# A minibinder on the sheet of a thioesterase domain

An arginine sits near the end of a strand in the target, a thioesterase domain-containing protein, offering both a long flank and a charged tip. A 94-residue minibinder lays its fourth and fifth helices across the surrounding sheet and an adjoining loop. All structures and binding effects here are model predictions, so experiments might show something different.

Target sequence: MTDTTAAPAFDTAFLDDALANVFADWVKLLELRVIAASPGEVVLGLPVTPRHVHAGGVMCGQTLMAAADTAMVLAVMTRLGAFRPMTTVQLQTTFLRPVPGNAGEARVTATVLRLGRTMAFGDIRITTGDGVLAAHATTSYALL

Starting binder: SSEPAEIIAAGGLSAEEALQLAVRALVRNGRSPSSLREIGRAVVRAGLFLDSLTYAERFFAENPDDADSPENIALAELMDAVFDEYVEDQRRRQ

Predicted complex (target, then binder):
């Protein structure tokens, strides 16, 4: 057990509030949880549950894209200090390995690469519990 | 240096070539609002908007610790202008 009291953790309460209150109701079906955050970065847990597993026995790409897009919003919020309306301009996702239906929980790491006055750019990586990179997305957002 | 918009508008450049040319000119000559708009408009009219997003995403991913460099700042400001000009161009087509 290391570093339980070393430095103040970034306060994630507003990110938890956003997940509960800001996104469309269907996004809540992702059941994302905040594992960690710092300015410009969030790490989320993405549970692999039966509603997200298609007939082929793996998590569907739609869920992975939705998790990436949601994580980017939260990552931008860690730089802004608050929610601000924003819209996705481009999300490009590469699916590198399947996420098996029995994988438990995947990890979504979103990093703000650049936050301009209007445009934000991000990198999102989704890994399985064994550390394998399952999906990689890059994104451009417009701040409204 | 003062005419990157004309070179880009003439066509034949990839998005990478166009944005590299533009960023060098902006760093050397300054990032006035009018030059950002003129260059951004040229990028859009050359049909390079989508490829410019992909280039910018790659550039920032490859230079994550370089946020204060003149090139990084110029590209970020240029992409704001490119986006604004793309939205305006789409409005005019309707």
């Amino acid at each position: 057990m290391t570093d339980t009291t070393a430095a103040p953790a970034f306060d994630t309460a507003f990110l938890d509030d956003a997940l509960a209150n800001v996104f469309a109701d269907w996004v809540k079906l992702l059941e994302l949880r905040v594992i960690a955050a710092s300015p410009g970065e969030v790490v989320l847990g993405l549970p692999v549950t039966p509603r997200h597993v298609h007939a082929g026995g793996v998590m569907c790409g739609q869920t992975l894209m939705a998790a990436a897009d949601t994580a980017m919003v939260l990552a931008v919020m860690t730089r802004l200090g608050a929610f601000r309306p924003m819209t996705t301009v481009q999300l490009q996702t590469t699916f590198l390995r399947p996420v098996p239906g029995n994988a438990g929980e995947a990890r979504v790491t979103a990093t703000v690469l650049r936050l301009g006055r209007t445009m934000a750019f991000g990198d999102i990586r989704i890994t399985t519990g064994d550390g394998v990179l399952a999906a990689h997305a890059t994104t451009s957002y417009a701040l409204l | 240096s003062s005419e990157p918009a004309e070179i880009i508008a003439a066509g034949g450049l990839s998005a990478e070539e166009a944005l590299q040319l533009a960023v060098r000119a902006l760093v050397r000559n300054g990032r006035s609002p009018s030059s950002l708009r003129e260059i951004g408009r040229a990028v859009v009219r050359a049909g390079l908007f989508l490829d410019s997003l992909t280039y910018a995403e790659r550039f920032f991913a490859e230079n994550p610790d370089d946020a204060d460099s003149p090139e990084n700042i110029a590209l970020a400001e240029l992409m704001d202008a490119v986006f604004d000009e793309y939205v305006e161009d789409q409005r005019r087509r309707q």

Each step tests a mutation against the working design, the best so far, and only improvements are carried forward. Residues mentioned with numbers up to 84 are the binder's, and those from 89 upward are the target's.

## The strand around R114

Q: Binder I73, on helix 5, only grazes target R114. Could I73V boost affinity?

A: No, predicted binding stays level. Valine grazes R114 too, so the removed carbon probably contributes little.

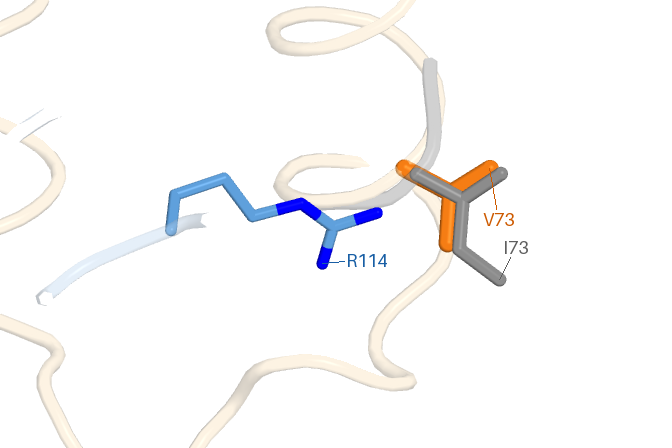
I73V beside target R114, with the old side chain gray, the new one orange and the target blue. Here and below, any dashes link polar atoms that lie close in one sampled model; the description keeps to bonds found in a majority of the models.

Q: A61, on helix 4, just brushes target L113. Does the A61K variant gain or lose affinity?

A: Neither; computed affinity is about the same. Lysine lies against L113, forms a salt bridge with D123 and hydrogen-bonds to H136. It also approaches the positive R125, and that repulsion may cancel the gains.

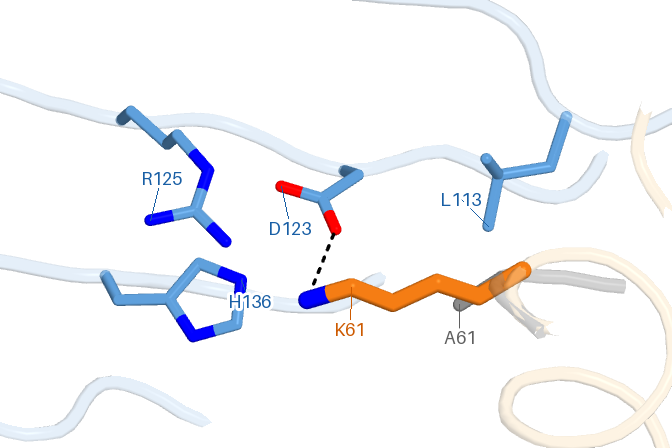
A61K with target L113, D123, R125 and H136.

Q: N72, on helix 5, hydrogen-bonds to target R114. Is N72Y beneficial, detrimental or neutral?

A: Detrimental, by prediction. Tyrosine rests against R114 and bonds to the backbone of L113 instead. A small amide that accepts a hydrogen bond from the arginine seems to suit this spot better.

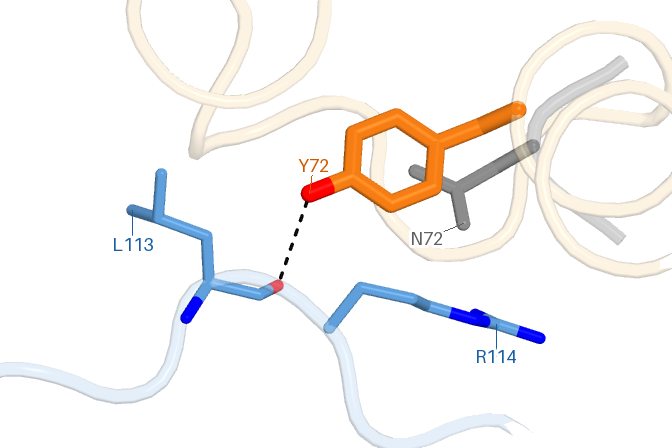
N72Y with target L113 and R114.

Q: F60, on helix 4, nestles among target L113, R114 and F121. Does F60I strengthen or weaken the complex?

A: It greatly weakens the modelled complex. Isoleucine keeps L113 and F121 but loses R114, and hydrogen bonds from binder T54 to Q92 and E57 to T138 disappear. The flat ring may seat the helix in a way a branched chain cannot.

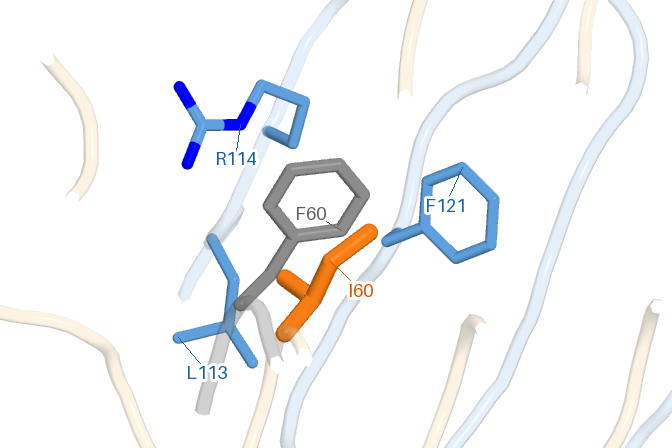
F60I with target L113, R114 and F121.

Q: A76, on helix 5, touches target R114. Might A76W make this a weaker binder?

A: Not weaker, just about equivalent in the prediction. Despite its size, tryptophan also lies against R114 alone. Binder A67 loses its backbone bond to that arginine and E57 rearranges its contacts. There appears to be room here, though bulk alone earns nothing.

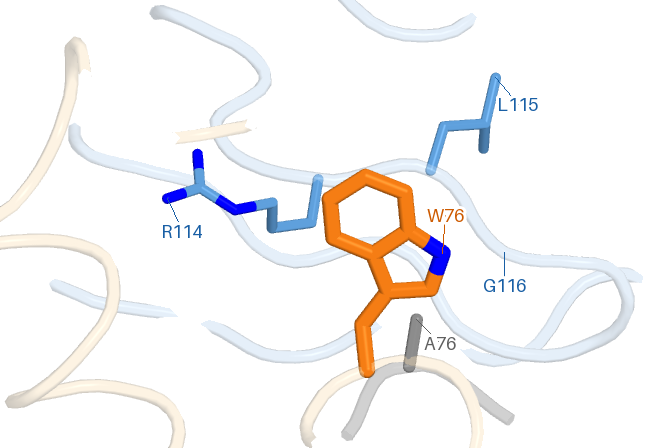
A76W with target R114, L115 and G116.

## The R117 loop and nearby R114

Q: D80, on helix 5, sits against target R117 and T118 and hydrogen-bonds to the backbone of R117, T118 and M119. Does D80A strengthen binding?

A: No, predicted binding gets far weaker, and the binder can no longer be placed reliably. Backbone NH groups in a loop can cradle a carboxylate, so alanine probably removes an anchor.

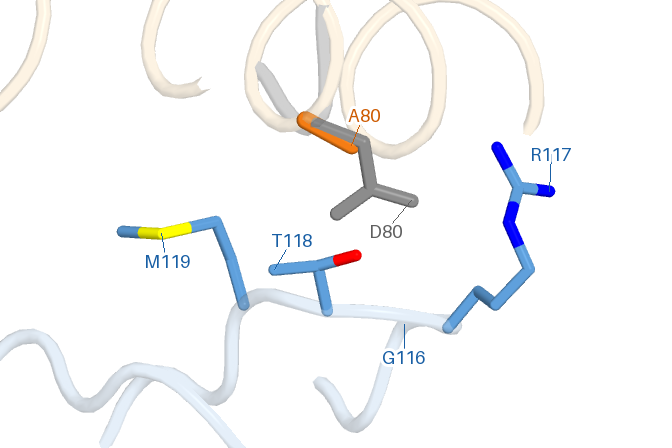
D80A laid onto the working design's pose, with target G116, R117, T118 and M119.

Q: Could D80L, which puts a similarly shaped side chain in place of that loop-bonding aspartate, boost affinity?

A: No, predicted binding falls sharply. Again no trustworthy placement emerges. Leucine's side chain cannot accept hydrogen bonds, which suggests that filling the space is not enough.

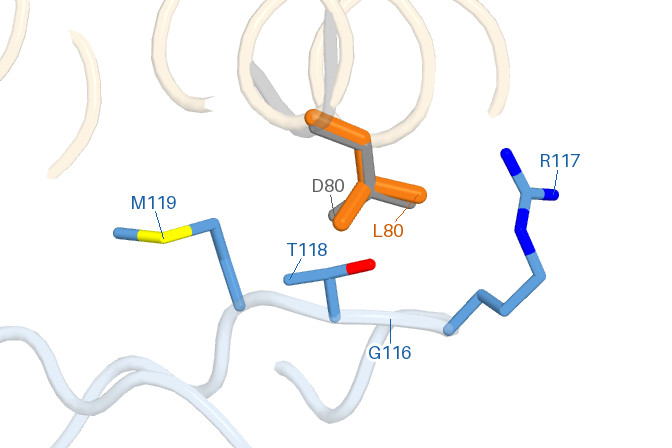
D80L overlaid on the working design's pose, beside target G116 through M119.

Q: N72W replaces the binder asparagine that hydrogen-bonds to target R114. Does the variant gain or lose affinity?

A: It loses a great deal of predicted affinity. Tryptophan leans on R114 without bonding to it. As with tyrosine, the missing bond is a plausible cause, and the larger ring may be harder still to accommodate.

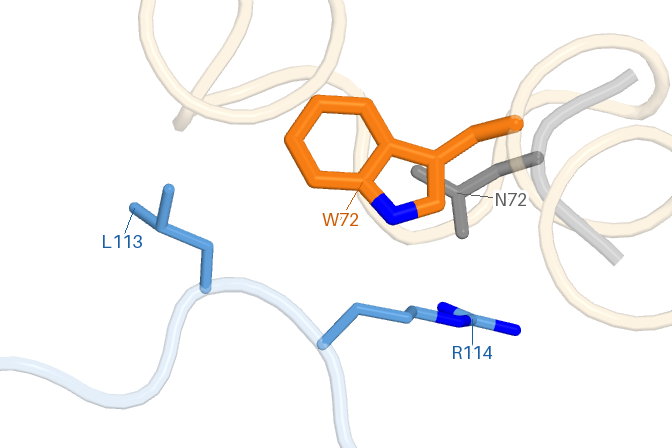
N72W with target L113 and R114.

Q: D80S shortens the binder side chain that holds the target backbone from R117 to M119. Which label fits: beneficial, detrimental or neutral?

A: Strongly detrimental in the model. Serine hydrogen-bonds to T118, but the backbone bonds vanish and binder F83 loses touch with T118. A short, neutral hydroxyl seems a poor substitute for the carboxylate.

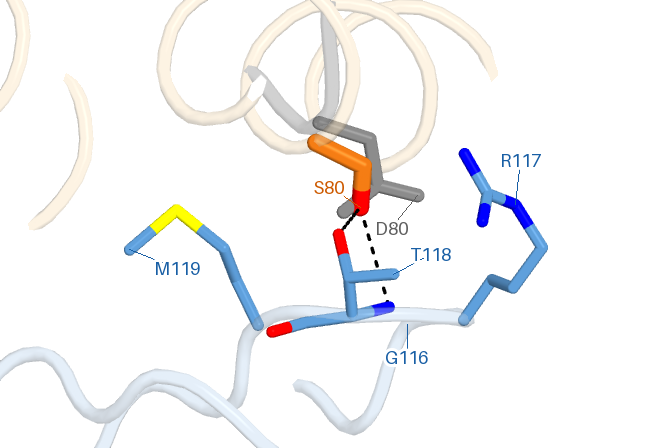
D80S with target G116, R117, T118 and M119.

## The face of the sheet

Q: L53, on helix 4, rests against target Q90. Does L53F strengthen or weaken the complex?

A: It is predicted to weaken it. Phenylalanine leaves Q90 for M119, F121 and S140. The contact near Q90 may be worth more than these new ones, or the ring may fit awkwardly.

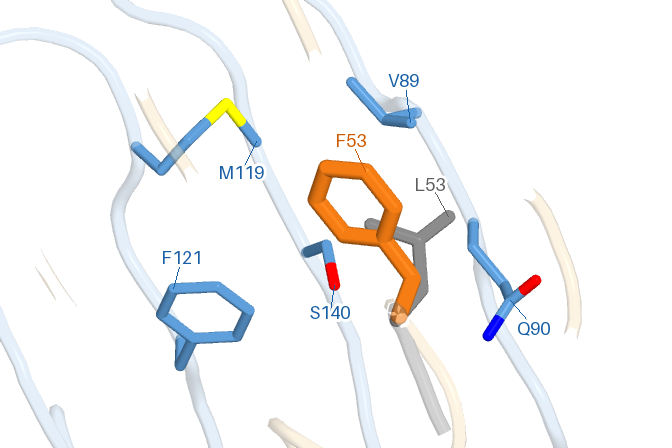
L53F with target V89, Q90, M119, F121 and S140.

Q: Might F60V, removing the binder ring that meets target L113, R114 and F121, make this a weaker binder?

A: Yes, a far weaker one by prediction. Valine still reaches those residues, but along the helix L53 parts from Q90, T54 loses its bond to Q92 and E57 its bond to T138. The smaller side chain probably changes how helix 4 sits.

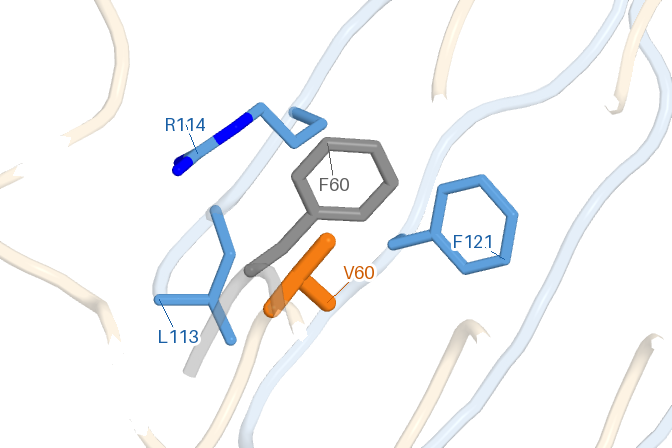
F60V with target L113, R114 and F121.

Q: F83, on helix 5, covers target V89, T118, M119 and A142. Does F83Y strengthen binding?

A: Yes, it strengthens predicted binding and joins the working design. Tyrosine covers the same residues, so its contacts do not explain the gain. Possibly the ring keeps the largely nonpolar patch covered while the hydroxyl suits its wetter edge.

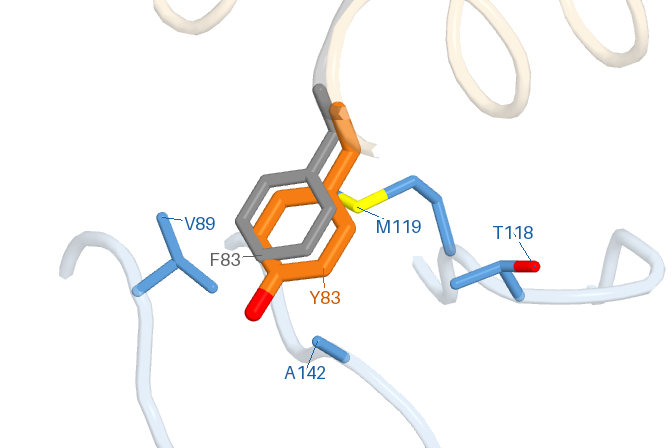
F83Y with target V89, T118, M119 and A142.

Q: E57, on helix 4, now hydrogen-bonds to target Q90, Q92, T138 and S140, and lies against F121, T138 and T139. Could E57T boost affinity?

A: No, predicted binding stays level, and E57 remains. Threonine keeps only a contact with T138, and binder T54 loses its bonds to Q90 and Q92. The glutamate's network may barely repay the cost of pulling a charge out of water.

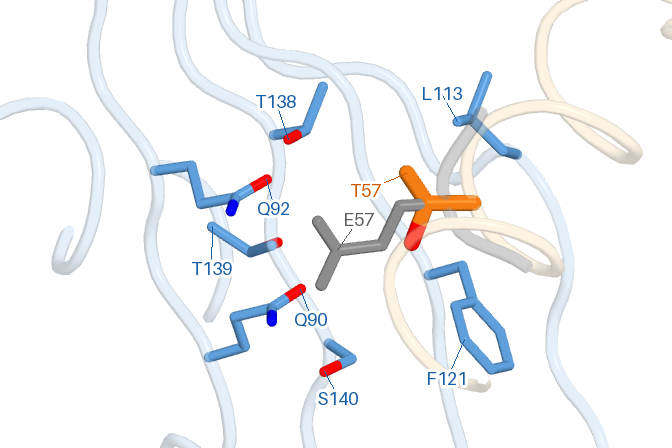
E57T with target Q90, Q92, F121, T138, T139 and S140.

## Where the strands meet the loop

Q: D80Q puts an amide in place of the binder carboxylate bonded to the backbone of target R117, T118 and M119. Does the variant gain or lose affinity?

A: It loses computed affinity heavily. Glutamine still bonds to the backbone of R117 and T118 but merely touches M119, and binder Y83 parts from T118. Being longer and uncharged, it probably matches the loop poorly.

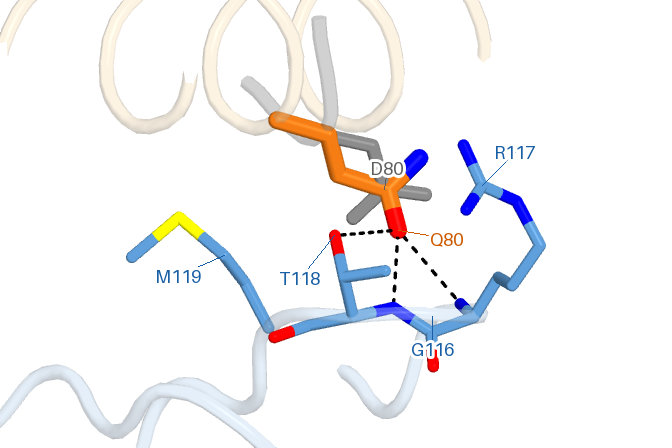
D80Q with target G116, R117, T118 and M119.

Q: F60W enlarges the binder ring lying among target L113, R114 and F121. Is it beneficial, detrimental or neutral?

A: Detrimental in the prediction, though the drop is milder than with isoleucine or valine. Tryptophan keeps the same partners, while binder L53 loses a contact it has with V89 in the working design. An aromatic ring seems preferred here, with phenylalanine the closer fit.

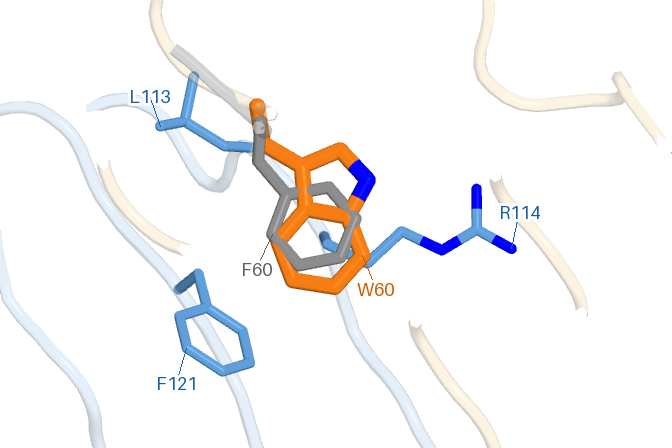
F60W with target L113, R114 and F121.

Q: Does D80F, setting a ring where aspartate bonds to the target backbone from R117 to M119, strengthen or weaken the complex?

A: It weakens the modelled complex severely. Phenylalanine meets G116, M119 and F121, and binder D84 gains a hydrogen bond to T118. These apparently cannot replace the lost backbone bonds, and Y83 again loses touch with T118.

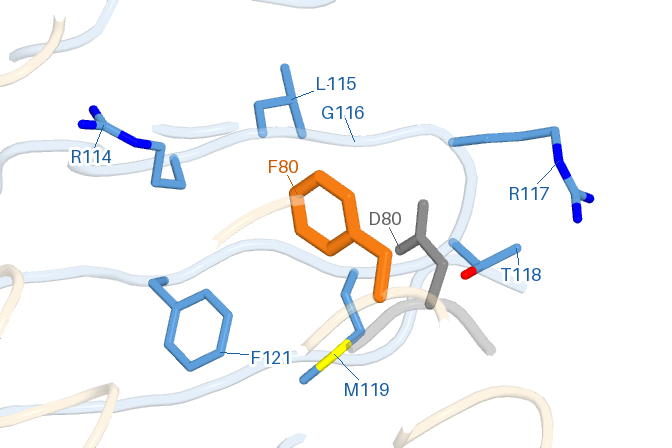
D80F with target R114 through M119, and F121.

Q: The methyl group of binder A76 reaches only target R114. Might A76L make this a weaker binder?

A: Not weaker; it is predicted to be stronger, and A76L joins F83Y in the working design. Leucine contacts L115, G116 and F121 as well as R114, whose bond to the binder backbone at A67 gives way to one at N63. Leucine probably fills a nonpolar hollow that alanine cannot reach and rigid tryptophan does not enter.

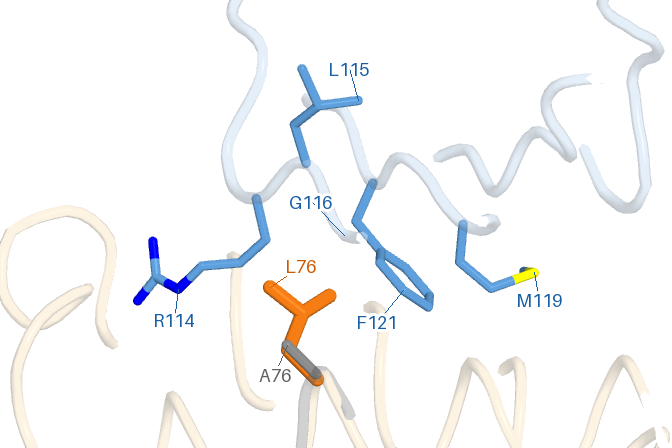
A76L with target R114, L115, G116, M119 and F121.

## The polar patch around Q90 and S140

Q: Binder E57 hydrogen-bonds to target Q90, T138 and S140 and also touches F121 and T139. Does E57S strengthen binding?

A: No, expected binding stays about the same, so E57 is kept. Serine only skims those residues. Together with the threonine result, this suggests that a richly bonded side chain can add little net stability.

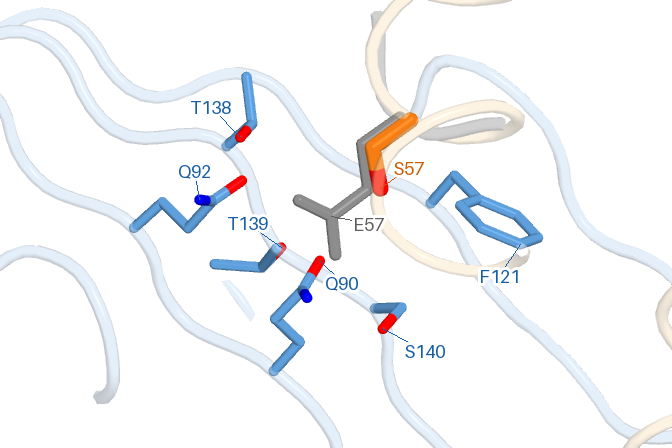
E57S with target Q90, Q92, F121, T138, T139 and S140.

Q: Binder L53 lies against target V89 and Q90. Could L53S boost affinity?

A: No, computed affinity drops. Serine hydrogen-bonds to S140 but gives up leucine's contacts. Binder Y83 also loses V89, although binder F49 now touches it. The new bond seems not to make up for the lost nonpolar packing.

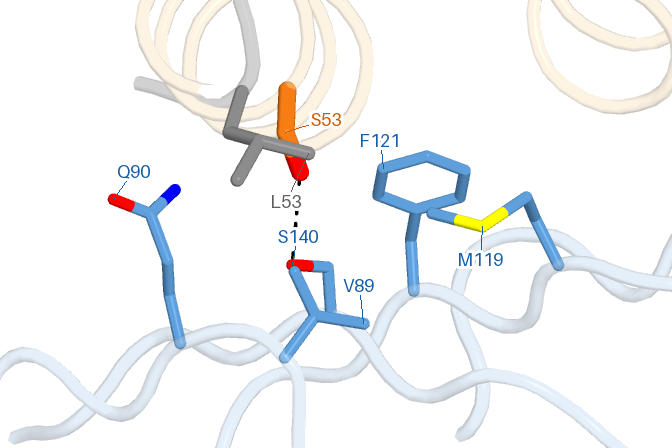
L53S with target V89, Q90, M119, F121 and S140.

## The whole interface

The best design overall is F83Y+A76L. It is predicted to bind far better than the starting binder, and its interface is modelled with confidence.

Final binder: SSEPAEIIAAGGLSAEEALQLAVRALVRNGRSPSSLREIGRAVVRAGLFLDSLTYAERFFAENPDDADSPENIALLELMDAVYDEYVEDQRRRQ

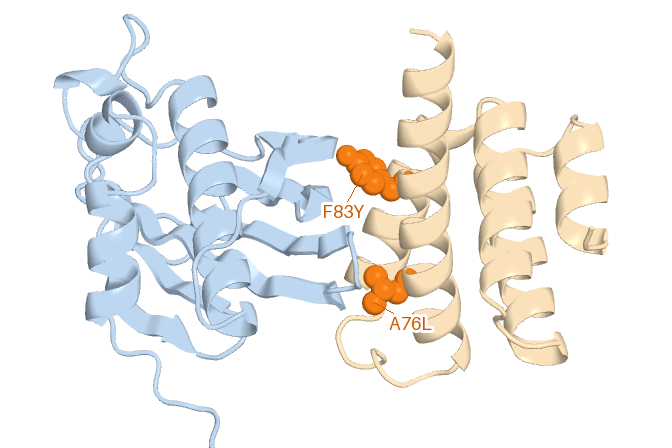
The final complex, with the target pale blue, the binder pale orange and the F83Y+A76L side chains as orange spheres.

The predictions favor a binder that pairs a precise polar anchor with well-fitted packing. The anchor is aspartate at binder position 80, facing the target backbone from R117 to M119. Every replacement tried there, whether small, polar or hydrophobic, fares far worse. Position 60 favors phenylalanine against target L113, R114 and F121, and position 72 favors asparagine bonded to R114.

Around these, the predictions favor leucine at 76, reaching target L115, G116 and F121, and tyrosine at 83, over V89, T118, M119 and A142. Leucine at 53, beside V89 and Q90, does better than either phenylalanine or serine. Positions 57, 61 and 73 tolerate the mutations tried, even when hydrogen bonds or a salt bridge come and go.

The changes to avoid are replacing D80, putting large rings at 72, shrinking or enlarging F60, and trading away the packing of L53.